# Nanobody design against an actinomycete serine/threonine kinase

## The target and its site

The target was a non-specific serine/threonine protein kinase from Actinomycetes, possibly a single domain of the full protein. Its site spanned strands, an extended loop and an acidic helix. All structures and outcomes described here were predicted by computation rather than measured experimentally.

Target sequence: MLVDTATDDVDGLAVWDWAEGCELPGGTFAIERLGVGHRCETWLVWSVRLWAPAVLKAARPHQIHHPRAVKSLRRETAALAGNLHPALPRLLADGTDGTDGTDGTDDPIPHILVEYVDGPSLADELEDNGLLTVPETANLGAQLLPALMALHSRELAHLDVKPENVVLRDSRPVLIDFGSTRRIGSEQPAGHPVGTEGYASPAQEACEPVSAEMDLYSLGRTLAEACGELPDGLRFLLDPHPTAQRALTALADAAGELRPWPAWLRA

Starting nanobody: QVQLQESGGGLVQPGGSLRLSCAASGFFLRFRHIRWYRQAPGEEREFVAFIESSGGKTNYADSVKGRFTISRDNGKNTLYLQMNSLKPEDTAVYFCVARTNYKPSSWGQGTQVTVSS

Predicted starting complex, target first:
Amino acid sequence: MLVDTATDDVDGLAVWDWAEGCELPGGTFAIERLGVGHRCETWLVWSVRLWAPAVLKAARPHQIHHPRAVKSLRRETAALAGNLHPALPRLLADGTDGTDGTDGTDDPIPHILVEYVDGPSLADELEDNGLLTVPETANLGAQLLPALMALHSRELAHLDVKPENVVLRDSRPVLIDFGSTRRIGSEQPAGHPVGTEGYASPAQEACEPVSAEMDLYSLGRTLAEACGELPDGLRFLLDPHPTAQRALTALADAAGELRPWPAWLRA
Amino acid sequence: QVQLQESGGGLVQPGGSLRLSCAASGFFLRFRHIRWYRQAPGEEREFVAFIESSGGKTNYADSVKGRFTISRDNGKNTLYLQMNSLKPEDTAVYFCVARTNYKPSSWGQGTQVTVSS
């Protein structure tokens, strides 16, 4: 595993010692720490204002004044702002200036609040229930691809598309974990490519500048794992330079859909 | 700190019943999708049962449908697997697994179930 923002322990440096029920930034209360990244922590929280659980991502204690922690959180808000696709989690609050000190300190804590997405992951479904059919797989791809295209139109790439990051909420996919998100055209960390081995494209593993095609490749790997082997019409997703427009057409065809809508609308 | 502890295994005759328990500590079970797996000696781990975090949706391996029931009591932070009409082929170590999409899975250490005359 190269760089992985989902790990719980990356460096032994300080983490918040918030206990269950402690007041956290943004009018939230701690339920559980979900993970610790390089600059930020991810927490399951209860939001009183929303009367709902949510996912809080907050700068770590040693990072609250670091400009790159705020920049990282702002990339995630840019990816999720506007709630433009059902396959992306909703951005619920943007606290990147860290204004309220609700954890009992005077120092602001940069944070964002994101929808808690409940459901098994695609990885879980494959482990428990085996492979999907090609039409089922294509239908998932046809929902995920426009979500990725929405990110790409904002000059952002997700960079960690994989079955573990696809949650099936009522059998519809939602892409989670935007901690690897980078601006298209930017450089990756030298010698430490972003993403996950087995899903990252060769270009991504070689630390080439971030591109939208990296997400298309990872989508192709994810779909290949879901159905066992991509059919001929979809195999181009694993080529160096697939196009999103070709991918949309190919996915619709492989799903076996009646135009202008998928067959399941009549089911 | 984050732990799952299985209990309730043992020796039972064919046709008998056992109820496995899995006690969770260090996290809210409410926010976990729960699975039971089993593993017989020399074999790969096998899916047995699933219950989603809400408690509404369940799923079972074909080999246990109709005989096993998975349940949860979030107030006691405890999971259950009721196993009825046990067969020798149900002999295995049984593991509970708690998963959320935001963290690596939490596994129990397992409890032995042996079905023999």
């Amino acid at each position: 595993m190269l760089v992985d923002t989902a790990t719980d322990d990356v460096d032994g440096l300080a983490v918040w010692d918030w206990a269950e029920g402690c007041e956290l930034p943004g009018g939230t209360f701690a339920i559980e720490r979900l993970g610790v990244g390089h600059r930020c922590e991810t927490w399951l929280v209860w939001s009183v204002r929303l009367w709902a659980p949510a996912v809080l991502k907050a700068a770590r204690p040693h990072q609250i004044h670091h400009p790159r922690a705020v920049k990282s959180l702002r990339r995630e808000t840019a990816a999720l702002a506007g709630n433009l696709h059902p396959a992306l989690p909703r951005l619920l609050a943007d606290g990147t200036d860290g204004t309220d000190g609700t954890d009992g300190t005077d120092d602001p804590i940069p944070h964002i609040l994101v929808e808690y997405v409940d459901g098994p992951s695609l990885a879980d479904e494959l482990e428990d229930n085996g492979l999907l059919t090609v039409p089922e797989t294509a239908n998932l791809g046809a929902q995920l691809l426009p979500a990725l295209m929405a990110l790409h139109s904002r000059e952002l790439a997700h960079l960690d598309v994989k079955p573990e990051n696809v949650v099936l909420r009522d059998s519809r996919p939602v892409l989670i974990d935007f901690g690897s998100t980078r601006r298209i055209g930017s450089e990756q960390p030298a010698g430490h490519p972003v993403g996950t081995e087995g899903y990252a494209s060769p270009a991504q593993e070689a630390c080439e500048p971030v591109s939208a095609e990296m997400d298309l490749y990872s989508l192709g790997r994810t779909l290949a794992e879901a159905c066992g082997e991509l059919p001929d019409g979809l195999r181009f997703l694993l080529d160096p330079h697939p196009t999103a427009q070709r991918a949309l057409t190919a996915l619709a065809d492989a799903a076996g859909e009646l135009r202008p809508w998928p067959a399941w609308l009549r089911a | 700190q984050v732990q799952l502890q299985e209990s309730g295994g043992g020796l039972v005759q064919p046709g008998g019943s056992l109820r496995l328990s899995c006690a969770a500590s260090g996290f809210f079970l409410r926010f976990r999708h729960i699975r039971w797996y089993r593993q017989a000696p020399g074999e790969e781990r096998e899916f047995v049962a699933f219950i989603e975090s809400s408690g509404g949706k369940t799923n079972y391996a074909d080999s246990v449908k109709g005989r096993f029931t998975i349940s949860r009591d979030n107030g006691k932070n405890t999971l259950y697997l009721q196993m009825n009409s046990l067969k020798p082929e149900d002999t295995a170590v049984y593991f509970c697994v708690a998963r959320t999409n935001y963290k690596p899975s939490s596994w129990g250490q397992g409890t032995q179930v042996t079905v023999s005359s």

Residues are numbered sequentially along each chain, without an antibody numbering scheme. On the target, the strands presented apolar residues such as Ile31, Leu34, Leu44 and Val55 alongside Glu32. The loop included Glu115 to Ser121, and the helix carried Asp124, Glu127 and Asp128. Each variant was built on, and compared with, the best design so far, called the baseline. Mutated residues always belong to the nanobody.

## CDR1 and CDR3 at the strands and loop

The first variant combined Phe28→Ala and His33→Asn in CDR1, and it ranked lower than the starting design. Phe28 had rested against the target's Glu20 and Ile31, whereas alanine only grazed Ile31. Asn33 kept histidine's hydrogen bond to the backbone of target Gly119 but lost the bond to Asp118 and the contact with Pro120. Either loss could have contributed.

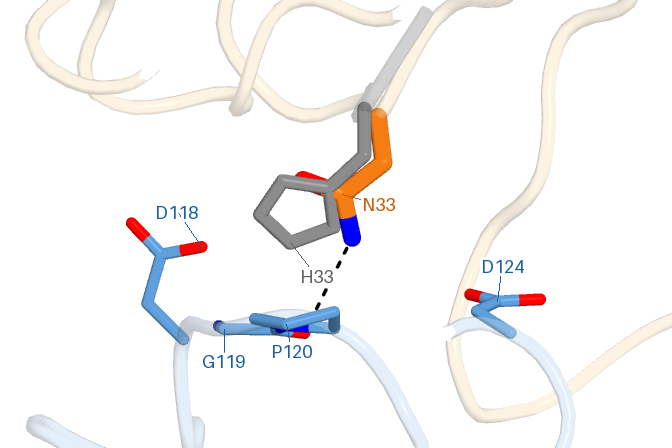
His33→Asn, with the old side chain in gray, the new one in orange, and target residues Asp118, Gly119, Pro120 and Asp124 in blue. Throughout, dashed lines are the polar contacts of just the one model drawn; the text goes by what most predictions agree on, which may be fewer bonds.

Tyr102→Val, in CDR3, ranked far worse. The tyrosine had nestled among the target's Leu34, Val55, Tyr116 and Ile176 while hydrogen-bonding to the Val117 backbone. With valine, no binding mode could be predicted reliably. A short side chain without a hydroxyl probably could neither fill this pocket nor reach its polar partner.

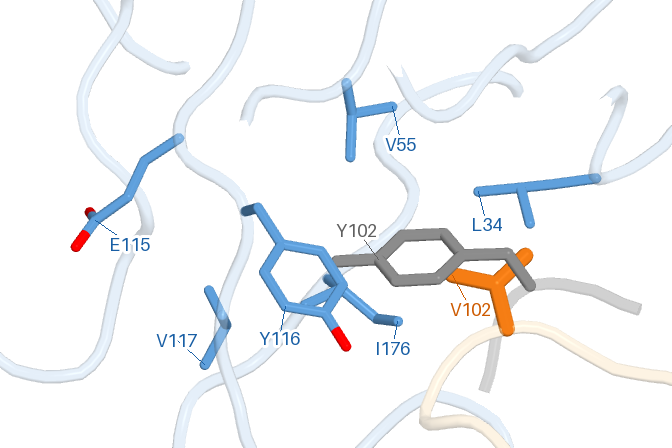
Tyr102→Val with target residues Leu34, Val55, Tyr116, Val117 and Ile176.

His33→Gln left the ranking essentially unchanged, and the baseline stood. Glutamine retained the hydrogen bond to target Gly119 and the packing against Gly119 and Pro120, but not the bond to Asp118. That bond therefore seemed dispensable when a polar side chain of similar reach still covered the loop.

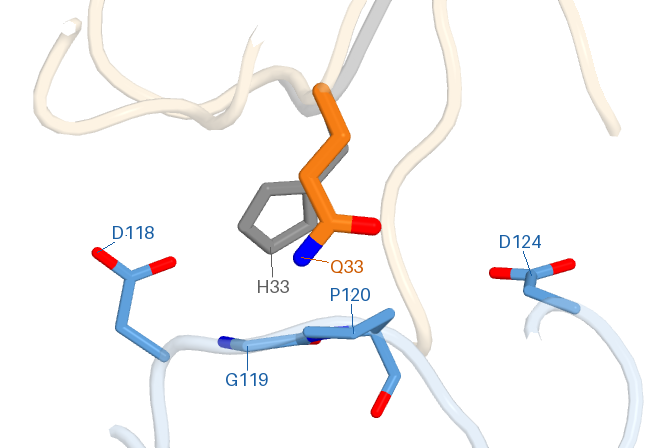
His33→Gln beside target residues Asp118, Gly119 and Pro120.

## CDR1 from the strands to the helix

Phe28→Met with Arg35→Leu, both in CDR1, was predicted to strengthen binding and became the baseline. Methionine preserved the contacts with the target's Glu20 and Ile31. Leucine gave up arginine's salt bridges to Asp124 and Asp128 and simply lay against Asp128. Burying a charge costs hydration, so those bridges may have been worth little, but neither mutation was tested alone.

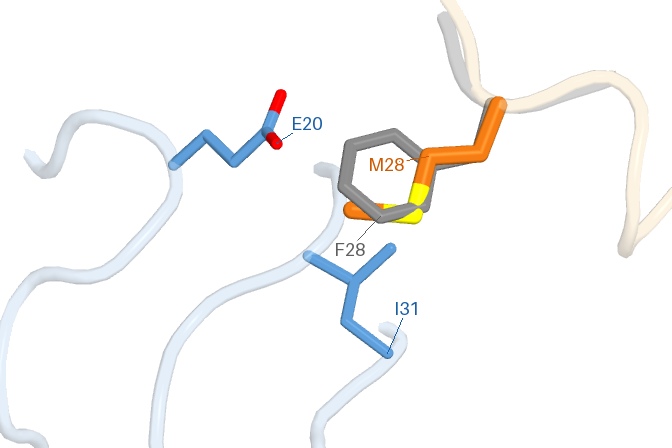
Phe28→Met beside target residues Glu20 and Ile31.

With Arg32→Ser in CDR1, the modelled interaction got weaker. The arginine had formed a salt bridge with target Glu32, and serine, probably too short, found no lasting partner. The nanobody's Tyr102 also lost its bond to Val117, although its Phe31 gained a backbone hydrogen bond to target Tyr116.

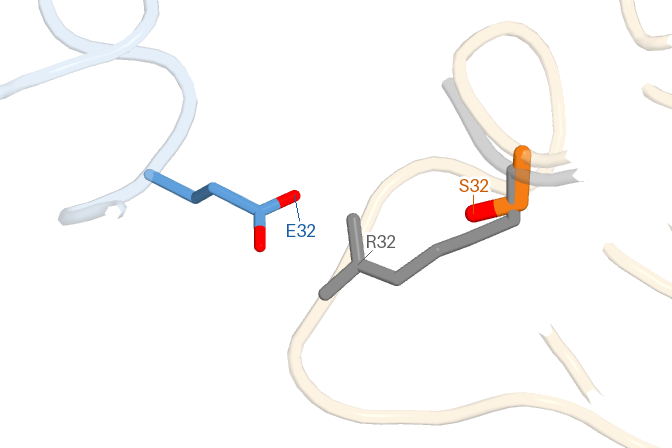
Arg32→Ser beside target Glu32.

The next variant paired Arg32→Tyr with Thr100→Asn in CDR3; it ranked higher and both mutations were carried forward. Tyr32 replaced the salt bridge with a hydrogen bond and packing against target Glu32. Asn100 bonded to target Tyr116, where threonine had made no persistent contact, and the Phe31 backbone did likewise. The credit could not be divided, but position 32 appeared to need reach more than charge.

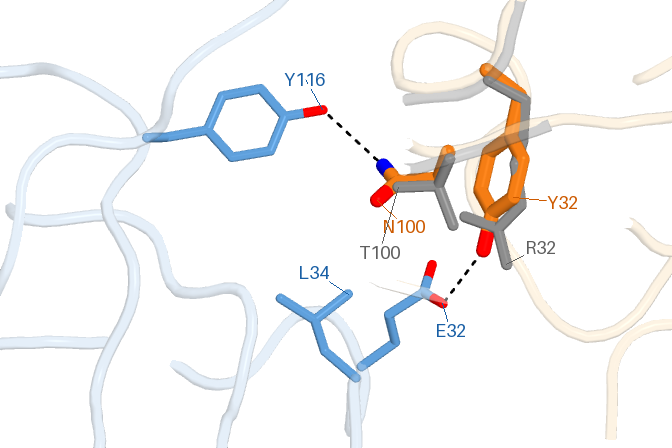
Arg32→Tyr and Thr100→Asn with target residues Glu32, Leu34 and Tyr116.

Phe31→Trp and Leu35→Phe, both in CDR1, together ranked far lower. Tryptophan met the same target residues as phenylalanine (Ile31, Leu44, Pro53 and Tyr116), and Phe35 added contact with Asp124. Elsewhere, the nanobody's framework Tyr37 gained contacts with Glu127, but its His33 left Pro120, and its Arg99 lost the packing on Asp124 and the salt bridge to Asp128. The larger rings may have displaced their neighbours.

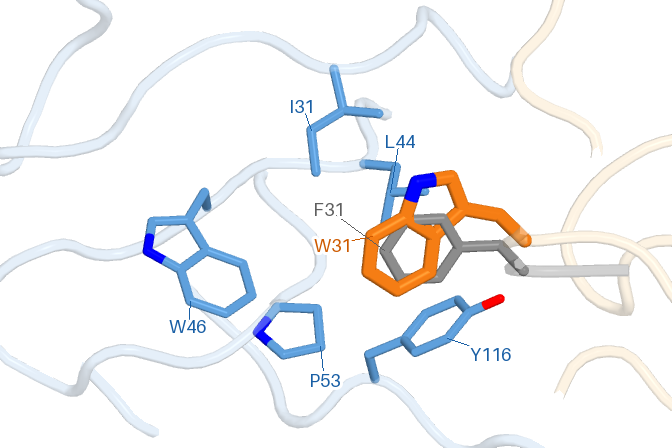
Phe31→Trp with target residues Ile31, Leu44, Trp46, Pro53 and Tyr116.

His33→Leu was predicted to weaken binding sharply. In this baseline, histidine hydrogen-bonded to the target's Gly119 backbone and lay against Gly119 and Pro120; leucine merely brushed Pro120 and Asp128. Since glutamine had been tolerated, this exposed backbone seemed to prefer a polar partner that could sit close to it.

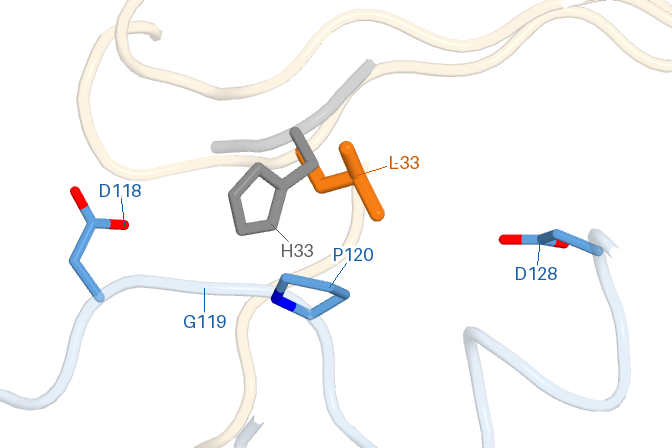
His33→Leu with target residues Asp118, Gly119, Pro120 and Asp128.

## Contacts across the three binding loops

Arg99→Tyr with Tyr102→Leu, both in CDR3, ranked far worse. Arg99 had formed salt bridges with the target's Asp124, Glu127 and Asp128, and Tyr102 had occupied the apolar pocket. No dependable complex was predicted, so the new contacts were unknown. Losing the charge, the ring with its hydroxyl, or both could explain the result.

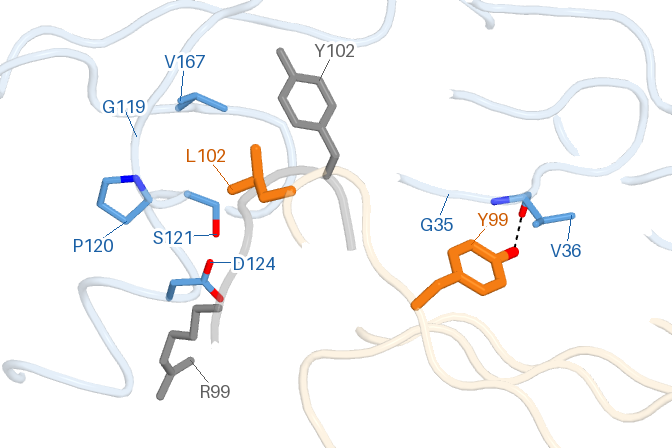
Arg99→Tyr and Tyr102→Leu with target residues Gly35, Val36, Gly119, Pro120, Ser121, Asp124 and Val167.

Combining Asn59→Asp in CDR2 with Asn100→Ser made the modelled interaction much weaker. The asparagines had hydrogen-bonded to the target's Asn129 and Tyr116, respectively, and the variant's placement was uncertain. Aspartate may have been repelled by the acidic helix, and serine may have fallen short of Tyr116, but the effects were not separated.

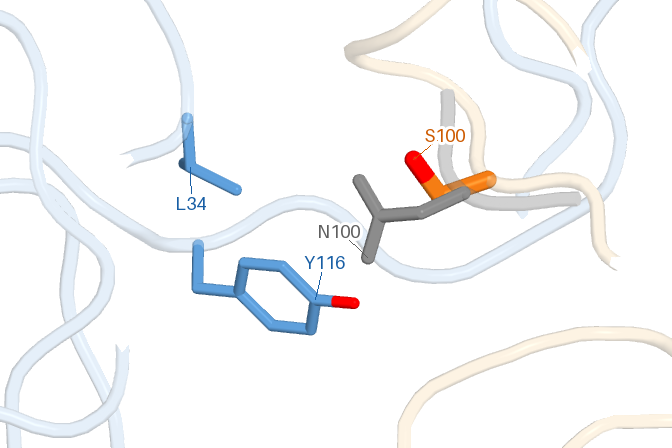
Asn100→Ser, with the variant laid onto the earlier design's pose, beside target residues Leu34 and Tyr116.

Phe31→Leu together with Arg99→Ser also ranked far lower. The mutations removed the ring that covered the target's Ile31, Leu44, Pro53 and Tyr116 and the charge that faced its helix. Again no trustworthy arrangement emerged, plausibly because two separate anchors had been disturbed at once.

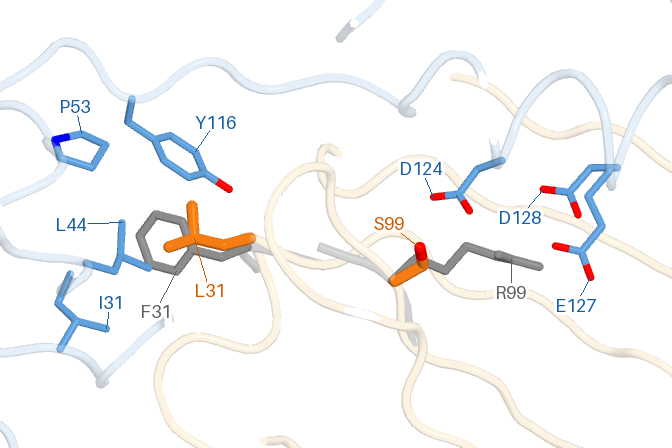
Phe31→Leu and Arg99→Ser, with the variant laid onto the earlier design's pose, beside target residues Ile31, Leu44, Pro53, Tyr116, Asp124, Glu127 and Asp128.

Phe27→Tyr and Phe31→Tyr, in CDR1, were jointly predicted to weaken binding. Position 27 still only skimmed target Glu32, and position 31 kept its partners, while the nanobody's Met28 lost contact with Glu20. These small differences did not clearly explain the outcome, though a hydroxyl at position 31 may have been costly in largely apolar surroundings.

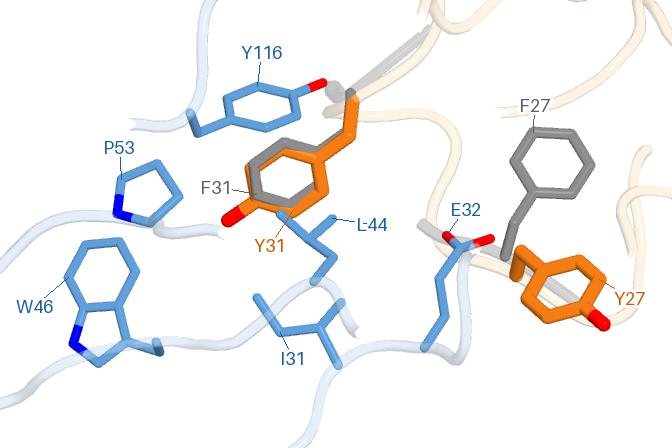
Phe27→Tyr and Phe31→Tyr with target residues Ile31, Glu32, Leu44, Trp46, Pro53 and Tyr116.

Ser53→Tyr, in CDR2, ranked far worse. Tyrosine kept serine's hydrogen bond to target Asp118 and added packing against it, so the contacts did not account for the drop. The ring may simply have been too bulky for this position.

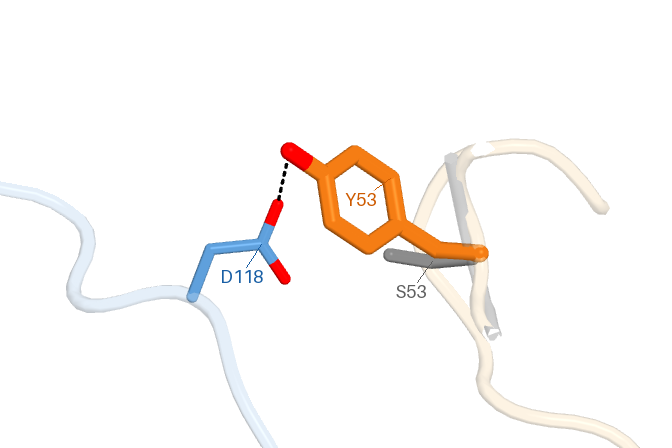
Ser53→Tyr beside target Asp118.

## CDR3 along the loop and helix

With Asn101→Ala in CDR3, the modelled interaction got stronger, and this variant became the baseline. Asparagine had hydrogen-bonded to the backbone of the target's Val117 and Gly119 and touched Val167. Alanine gave up those bonds and fitted against Ser121 and Val167; the nanobody's Phe31 also lost its backbone bond to Tyr116. A methyl group probably suited this space better than an amide that had to shed water to enter it.

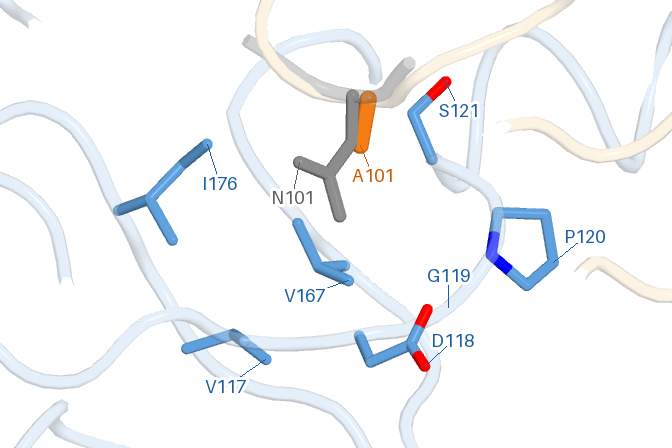
Asn101→Ala with target residues Val117, Asp118, Gly119, Pro120, Ser121, Val167 and Ile176.

Arg99→Lys with Ser105→Arg, both in CDR3, ranked lower. Lysine still lay against target Asp124 but kept only the salt bridge to Asp128. Arg105 bridged to Asp124, Glu127 and Asp128, where serine had scarcely reached Asp124. Engaging the same acids from another position was apparently not an equivalent exchange.

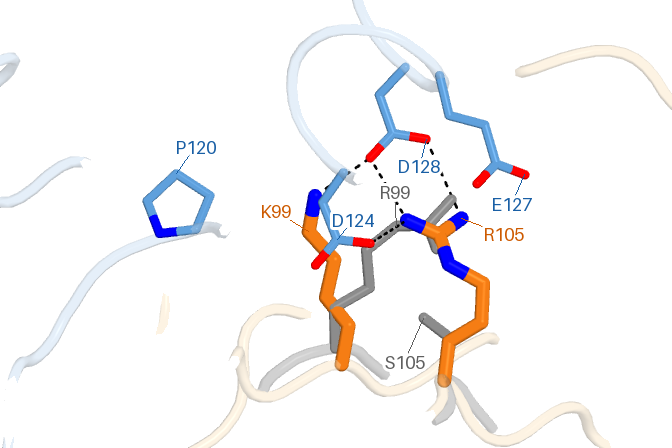
Arg99→Lys and Ser105→Arg with target residues Pro120, Asp124, Glu127 and Asp128.

His33→Leu combined with Ser105→Arg was predicted to weaken binding. Leucine lost histidine's packing on the target's Gly119 and Pro120, and the nanobody's Ser53 lost its bond to Asp118, although Ala101 picked up Pro120. Arg105 again paired with the helix acids, while Arg99 lost Glu127, suggesting that the arginines competed. Because leucine had already fared poorly alone, the decline could not be assigned to Arg105.

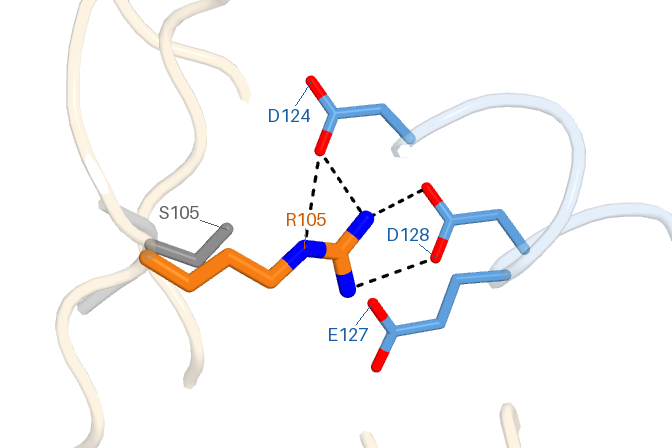
Ser105→Arg with target residues Asp124, Glu127 and Asp128.

## The resulting interface

The best design carried Phe28→Met, Arg32→Tyr, Arg35→Leu, Thr100→Asn and Asn101→Ala. It ranked far higher than the starting nanobody, and its interface was predicted with confidence.

Final nanobody: QVQLQESGGGLVQPGGSLRLSCAASGFMLRFYHILWYRQAPGEEREFVAFIESSGGKTNYADSVKGRFTISRDNGKNTLYLQMNSLKPEDTAVYFCVARNAYKPSSWGQGTQVTVSS

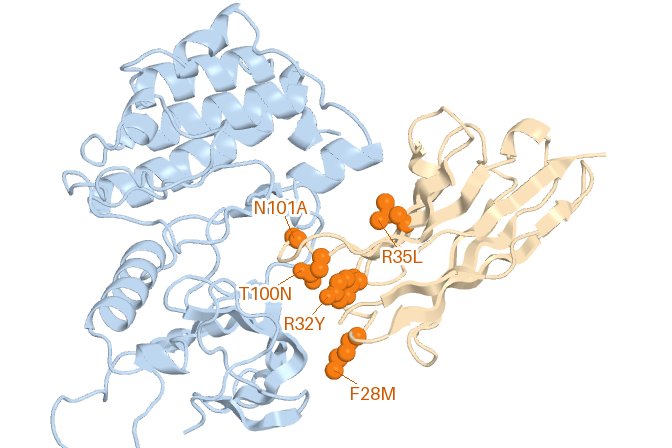
The whole final complex, with the target in pale blue, the nanobody in pale orange, and side chains that differ from the start as orange spheres.

## What the target wants from a binder

On the target's strands, the predictions favored aromatic anchors: the nanobody's Tyr102 in the pocket formed by Leu34, Val55, Tyr116 and Ile176, and its Phe31 over Ile31, Leu44 and Pro53. Tyr102 had the more direct support, since position 31 was never changed alone. The preferred design also placed a sizeable apolar residue at position 28 and met target Glu32 with Tyr32 and Lys103.

Along the target's loop, the predictions favored histidine or glutamine at nanobody position 33 and small residues at 53 and 101, with Asn100 bonding to Tyr116. At the acidic helix, they favored Arg99 with a neutral Leu35, accompanied by hydrogen bonds from Tyr37 and Asn59.

The predictions argued against valine at 102, serine at 32, leucine at 33 and tyrosine at 53. Less certainly, because these mutations came in pairs, they disfavored replacing Phe31 or Arg99, enlarging position 35, or introducing an acid at 59. Variants with an added arginine at 105 showed no net gain, and extra salt bridges or hydrogen bonds were not in themselves a sign of stronger predicted binding.